# A minibinder against a Thermococcaceae MEDS domain-containing protein

Target sequence: MRLREFLESLNEGMILIEYQPSDHPERAFLEILTFFKEKGVTPVVVDIKDSLQVFVQQLKLQGFKIKVDDLKVIKEGGRATVGELLGKIDEFEDFTHHIGKYWEVYKKISSEERKTLIILGLHKFLNQIKPDITKIEAYFEVIGRRHLQESGRVAFLFLNIGASSKYFRKGLEEIADCVLRVDKYQNVLVR

Starting binder, 64 residues: MSKFRVLKELEKKSKNFKELKEAIKEFLDALKDDEDYTEEEKKEATEFFNNYLEILEKFIKYQQ

Structure prediction before any mutation:
Amino acid sequence: MRLREFLESLNEGMILIEYQPSDHPERAFLEILTFFKEKGVTPVVVDIKDSLQVFVQQLKLQGFKIKVDDLKVIKEGGRATVGELLGKIDEFEDFTHHIGKYWEVYKKISSEERKTLIILGLHKFLNQIKPDITKIEAYFEVIGRRHLQESGRVAFLFLNIGASSKYFRKGLEEIADCVLRVDKYQNVLVR
Amino acid sequence: MSKFRVLKELEKKSKNFKELKEAIKEFLDALKDDEDYTEEEKKEATEFFNNYLEILEKFIKYQQ
Repeated sequence: MRLREFLESLNEGMILIEYQPSDHPERAFLEILTFFKEKGVTPVVVDIKDSLQVFVQQLKLQGFKIKVDDLKVIKEGGRATVGELLGKIDEFEDFTHHIGKYWEVYKKISSEERKTLIILGLHKFLNQIKPDITKIEAYFEVIGRRHLQESGRVAFLFLNIGASSKYFRKGLEEIADCVLRVDKYQNVLVR
Repeated sequence: MSKFRVLKELEKKSKNFKELKEAIKEFLDALKDDEDYTEEEKKEATEFFNNYLEILEKFIKYQQ
């Protein structure tokens, strides 16, 4: 199945996109942006520790043209600002503090702008946390179900499985509505 | 045991956070004596539900 075919059939849910660097996940990211832009939707990008800049630089090195000035971005840590900054979150010390900070930024975003969410660098967030699979599962169950149960909302969670513990990977796979692996040619393996 | 399926069922029956908290406590109390589950399964479920309630309570407070 092609990634675009999957996107055309998608109405709502939490989509886990697992990748290794050799899969060229920045190309999947670009295709998702392009797909929603054609629908008049600008995804909100959660940029963890400059992961968005990494994808943008990789796309440029590969000769792709990516327009980033109109991207809507929530930054979480890092130094590089790409696109329109909607808010900043300091780096994480515990789940309770993080969820509160996230909500303060997120609630300022209109319901129309919140339709599509893309999270980049999730492994960098998770690697700061002592392994506790039930706590990770509970955290994403609260965020994913309470936040994304509204009709027509979709979230893409990009996870570098080469840089993630098996605990975090397994926990996210259990709560996601779909788990995808996307190769460098945009072919999709659905779990 | 599917803790996510149990959670969904308890949420459907609960009108607010107080009722959900009570329903989860009742489920966990009943689970203690349930011979169909191993001690490890009981421990995992207890940790998950306690973490869920803690995180959800704070999320609700931040929404206000």

The site on this MEDS domain-containing protein is helical. Its middle is a largely hydrophobic patch made of target I99, A138, Y139 and V142, with W103 toward one end and the charged E137, E141, R145 and R146 along one side. Binder helix 3 lays F48, Y52, I55, F59 and Y62 across this surface, while helix 1 meets the charged side, pairing binder K3 with target E137 and binder E11 with target R146.

All the structures and binding changes here are computed predictions, and none has been measured.

## Helix 3 and the hydrophobic patch

In round 1, if you make I55Y and L56Y in the starting binder, predicted binding stays about where it was. Y55 keeps the isoleucine's contacts with target A138, Y139 and V142 and also reaches F95 and K135. Y56 stays against target R146 but gives up V142. Elsewhere, binder Y52 and E54 gain hydrogen bonds to target R146 and T96 respectively, and binder F59 meets R146. The added contacts bring no clear benefit, so the starting design is kept.

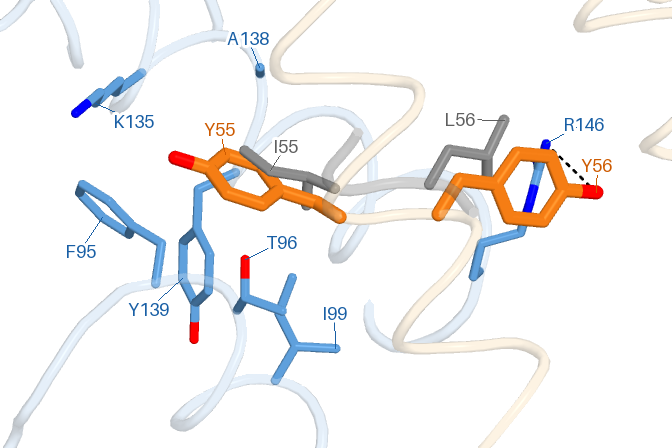
I55Y and L56Y near target F95, K135, Y139 and R146, with old side chains in gray, new ones in orange and target residues in blue. In every panel, a dashed line is a polar contact in that particular model; a bond that most other predictions lack is treated as absent in the text.

In round 2, I55Y with Y62A reduces predicted binding, and the pair is dropped. The variant has no reliable placement on the target, so only the old contacts can guide us. Binder Y62 lies against target G100 and W103, with a backbone hydrogen bond to W103, and alanine would remove most of that packing surface. Since Y55 is tolerated in round 1, I suspect the missing ring at 62, though Y62A is not tested alone.

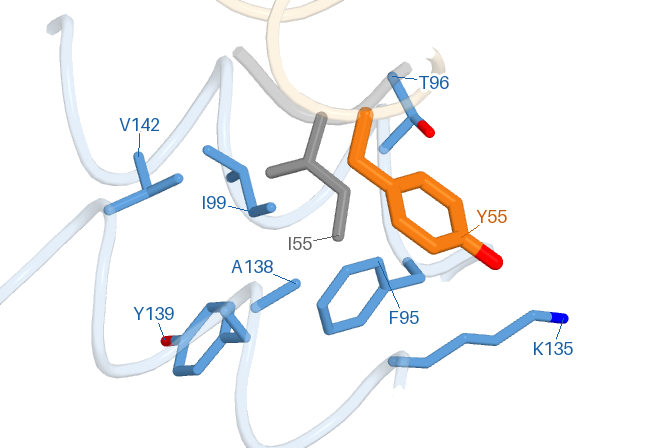
I55Y among target F95, I99, K135, A138, Y139 and V142.

Introduced into the starting design in round 3, F48I and Q63L produce a loss in modelled binding. Binder F48 normally rests on target T134, E137 and A138, and binder Q63 on target W103; where their replacements sit is uncertain. A branched isoleucine may cover the helix less well than a flat ring, but either substitution could be responsible. Neither is kept.

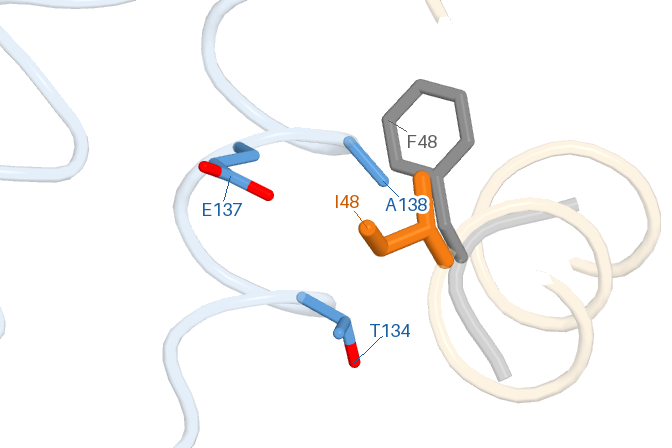
F48I, overlaid on the earlier design's pose, beside target T134, E137 and A138.

Round 4 pairs I55Y with K58A, and the predicted hold on the target is tighter. Y55 extends beyond the isoleucine's footprint to target F95, T96, I99 and K135. A58 still touches target T96, as the lysine did, and binder F59 gains contact with target R146. Plausibly the tyrosine bridges the target's helices, and a small neighbor one turn away lets it settle, although the two effects cannot be separated. This becomes the best design so far.

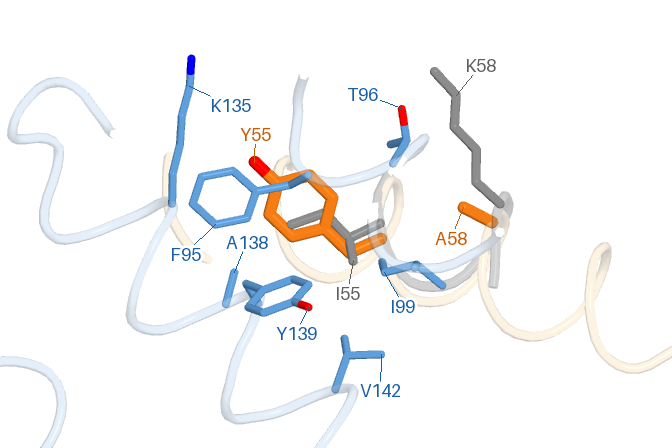
I55Y and K58A with target F95, T96, I99, K135 and Y139.

In round 5, if you make Y52D in this new design, predicted binding falls steeply, and no dependable pose emerges. Binder Y52 lies over target E141 and V142 and hydrogen-bonds to R146. Aspartate might seem a good partner for that arginine, but it is much shorter and brings negative charge near E141. The position appears to need something particular to tyrosine, which stays.

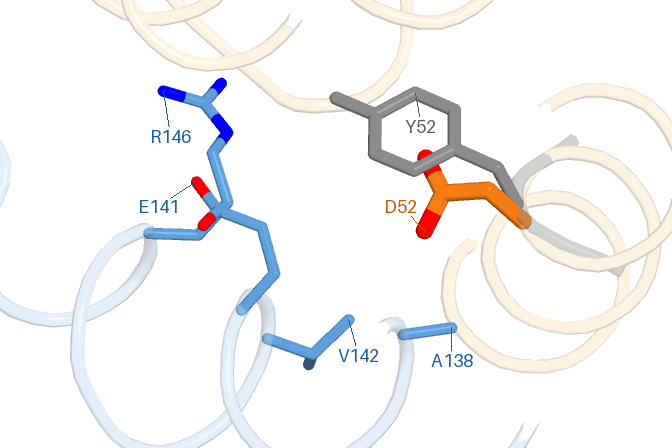
Y52D with target A138, E141, V142 and R146.

In round 6, F48S with F59H sharply reduces computed binding and is discarded. Before the substitutions, binder F48 contacts target E137 and A138, while binder F59 sits among target I99, V142, I143 and R146. Afterward, the binder cannot be placed with confidence. Both replacements are smaller and more polar, so lost hydrophobic burial is a reasonable reading, with each one's share unknown.

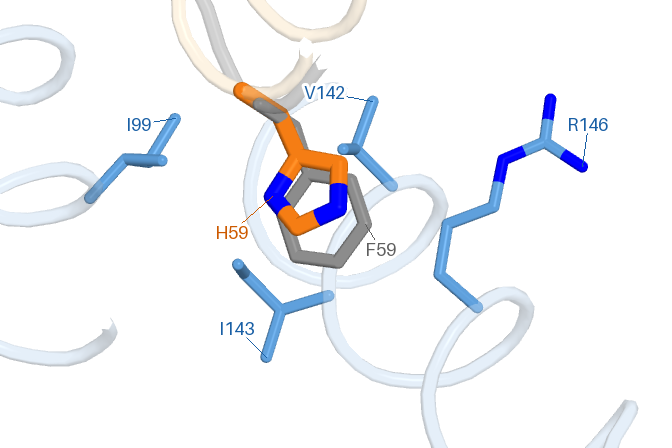
F59H, superposed on the earlier design's pose, among target I99, V142, I143 and R146.

Introduced into the best design so far in round 7, Y55K produces a large predicted loss in binding. The tyrosine spans the patch from target F95 and I99 to Y139 and V142. The lysine's position is unresolved, but it would probably bury a charge in nonpolar surroundings, close to the like charge of target K135. Y55 is retained.

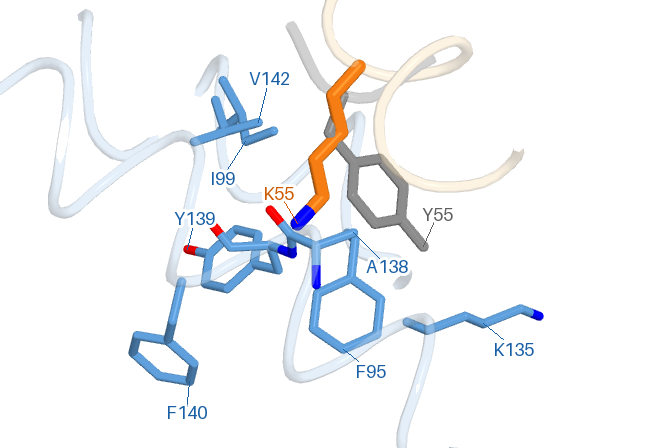
Y55K, laid onto the earlier design's pose, with target F95, I99, K135, Y139 and V142.

Round 8 combines F48I with L56D, and the modelled hold is far looser, with no trustworthy bound arrangement. The ring against target E137 and A138 is gone, as is the leucine against target R146. Whatever attraction aspartate offers that arginine does not rescue the pair, and both are dropped. Every variant lacking F48 has fared worse, though each carries a second substitution.

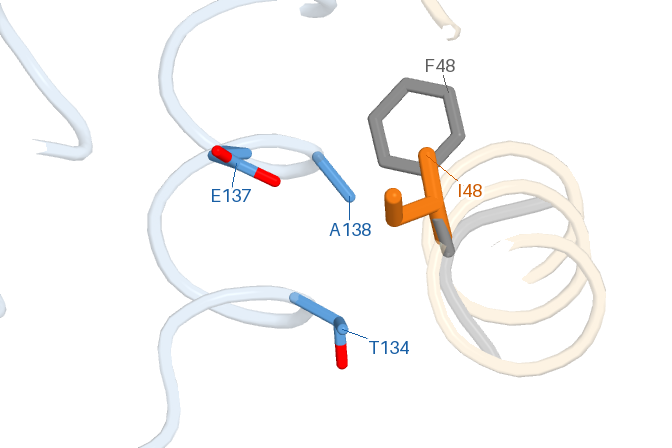
F48I, placed on the earlier design's pose, next to target T134, E137 and A138.

## Helix 1, the charged flank and the edges of helix 3

In round 9, if you make K8R and Q63A, predicted binding goes up. Binder K8 sits near the like charge of target R145. R8 has the same neighbor but also forms a salt bridge with target E141, while A63 preserves the glutamine's contact with target W103. The bridge, suited to arginine's long reach and broad guanidinium group, is a tempting explanation, but A63 may contribute too. Both join Y55 and A58 in the best design so far.

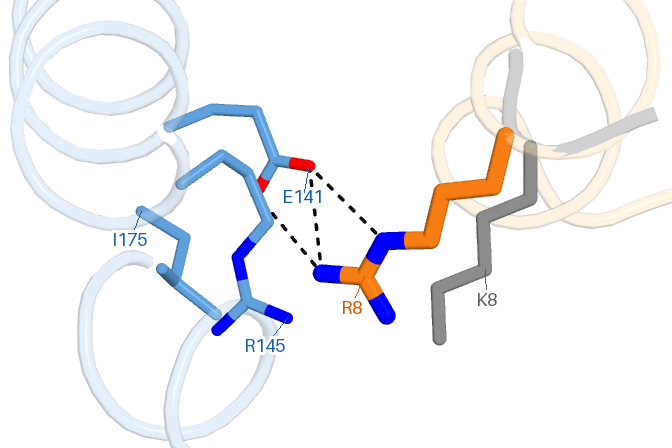
K8R with target E141, R145 and I175.

In round 10, L7F greatly reduces expected binding and is not kept. Binder L7 rests against target E141, and the phenylalanine variant finds no convincing pose. My inference is that a bulky, rigid ring crowds this spot, disturbing either the approach of helix 1 or its packing within the binder.

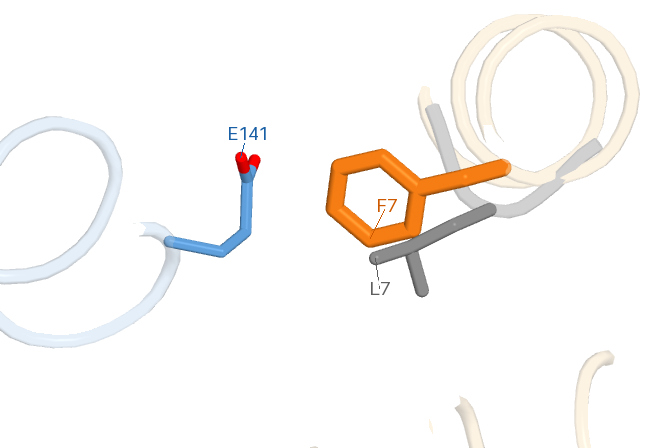
L7F beside target E141.

Introduced together in round 11, Y55K and A58D produce a large loss in computed binding. Binder Y55 covers the hydrophobic patch, whereas A58 only grazes target T96 and I99. The new contacts cannot be read reliably. Y55K is damaging by itself in round 7 and could account for this result, so we learn little about D58. Both are set aside.

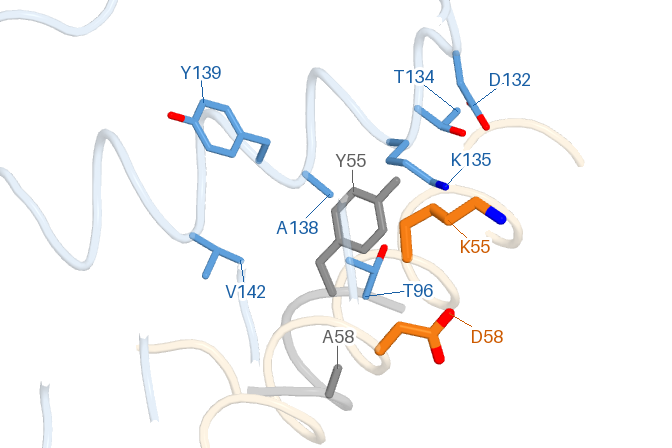
Y55K and A58D near target T96, K135, A138, Y139 and V142.

Round 12 makes L7V, and the predicted hold is tighter. Valine touches target E141 just as leucine does, and the new interaction appears next door, where binder R8 gains a hydrogen bond to the backbone of target I175. A smaller side chain at 7 may let helix 1 sit more snugly, which would also fit the result with phenylalanine. V7 is carried into the best design so far.

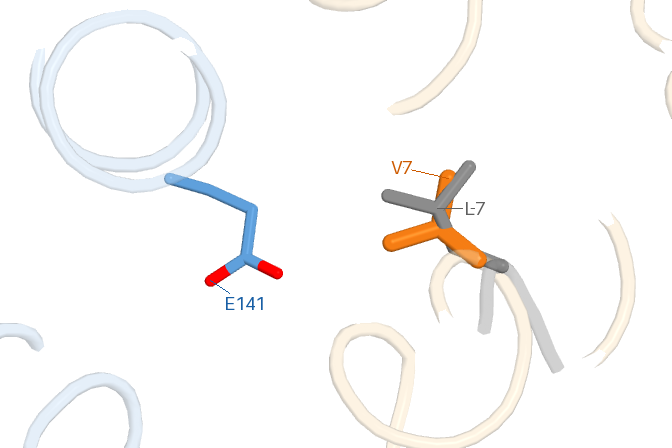
L7V beside target E141.

## Polar contacts and aromatic rings on both helices

In round 13, if you make R8L and E54L, modelled binding drops a long way. L8 merely brushes target R145, without arginine's salt bridge to target E141 or hydrogen bond to the I175 backbone. L54 trades the glutamate's hydrogen bond to target T96 for a glancing contact, and binder N51 loses its hydrogen bond to target T134. Removing the like charge near R145 apparently cannot repay these combined polar losses, and the pair is rejected.

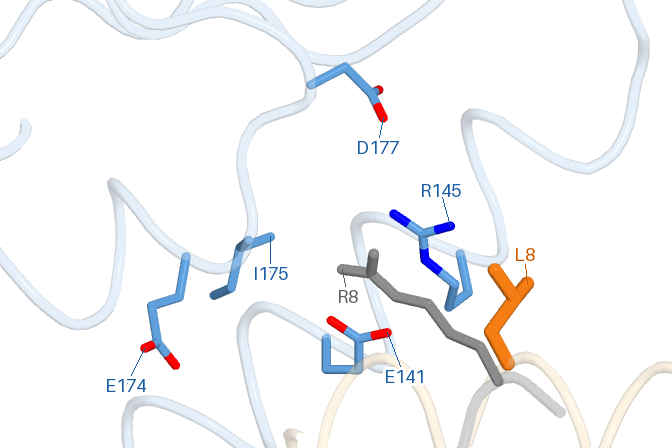
R8L with target E141, R145, E174 and I175.

In round 14, Y52F strongly reduces predicted binding, leaving the pose uncertain. In the best design so far, binder Y52 lies on target E141 and V142, which phenylalanine should also manage, so these contacts do not explain the result. Y52 does hydrogen-bond to target R146 in some earlier models, and its hydroxyl may have a polar role that this structure misses. The tyrosine stays.

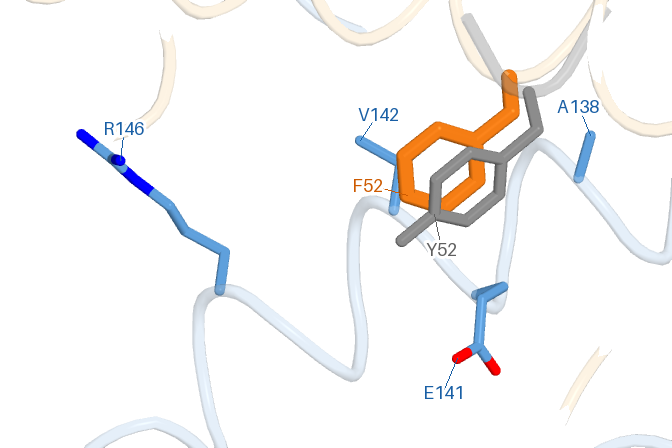
Y52F with target A138, E141, V142 and R146.

Introduced in round 15, F4L and A58E produce a large loss in expected binding, with no well-defined complex. Binder F4 nestles among target E137, E141, E174 and I175, and leucine may fill that space poorly. Glutamate at 58 puts length and charge where alanine meets target T96. Either could be costly, and neither is adopted.

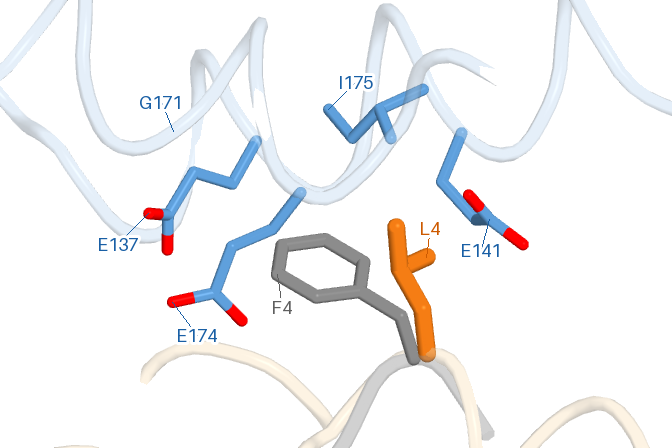
F4L, overlaid on the earlier design's pose, among target E137, E141, E174 and I175.

## The whole interface

The best design overall is the one from round 12. It carries L7V, K8R, I55Y, K58A and Q63A, has a confidently modelled interface, and is predicted to bind far better than the start.

Final binder: MSKFRVVRELEKKSKNFKELKEAIKEFLDALKDDEDYTEEEKKEATEFFNNYLEYLEAFIKYAQ

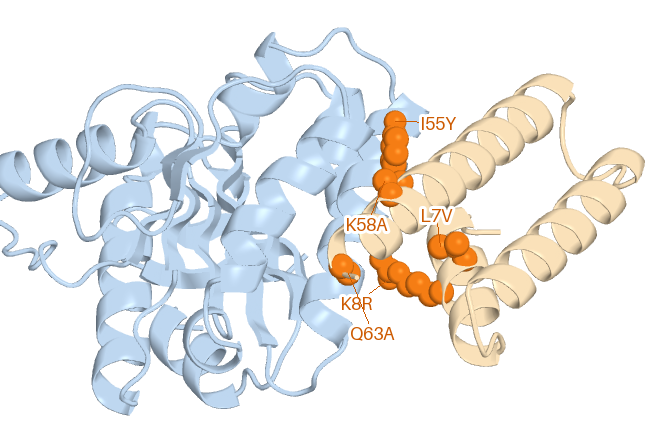
The final complex, with the target in pale blue, the binder in pale orange and side chains that differ from the start as orange spheres.

The predictions favor an aromatic face on binder helix 3. The clearest preferences are for tyrosine at 55, spread between target F95, I99, Y139 and V142, and tyrosine at 52, where even phenylalanine falls short. Binder F48, F59 and Y62, along with F4 on helix 1, also look worth keeping, though that evidence comes from paired substitutions. Alanine is sufficient at 58 and 63 in the combinations that improve the design.

Around that face, the models favor a compact valine at binder position 7 and an arginine at 8 that reaches target E141 and the I175 backbone. The best design also holds polar links from binder K3, E11, N51 and E54 to target E137, R146, T134 and T96 respectively. The predictions argue against a bulky ring at 7, aspartate at 52, lysine at 55, trimming the interface's aromatic residues, and replacing R8 and E54 together with leucines.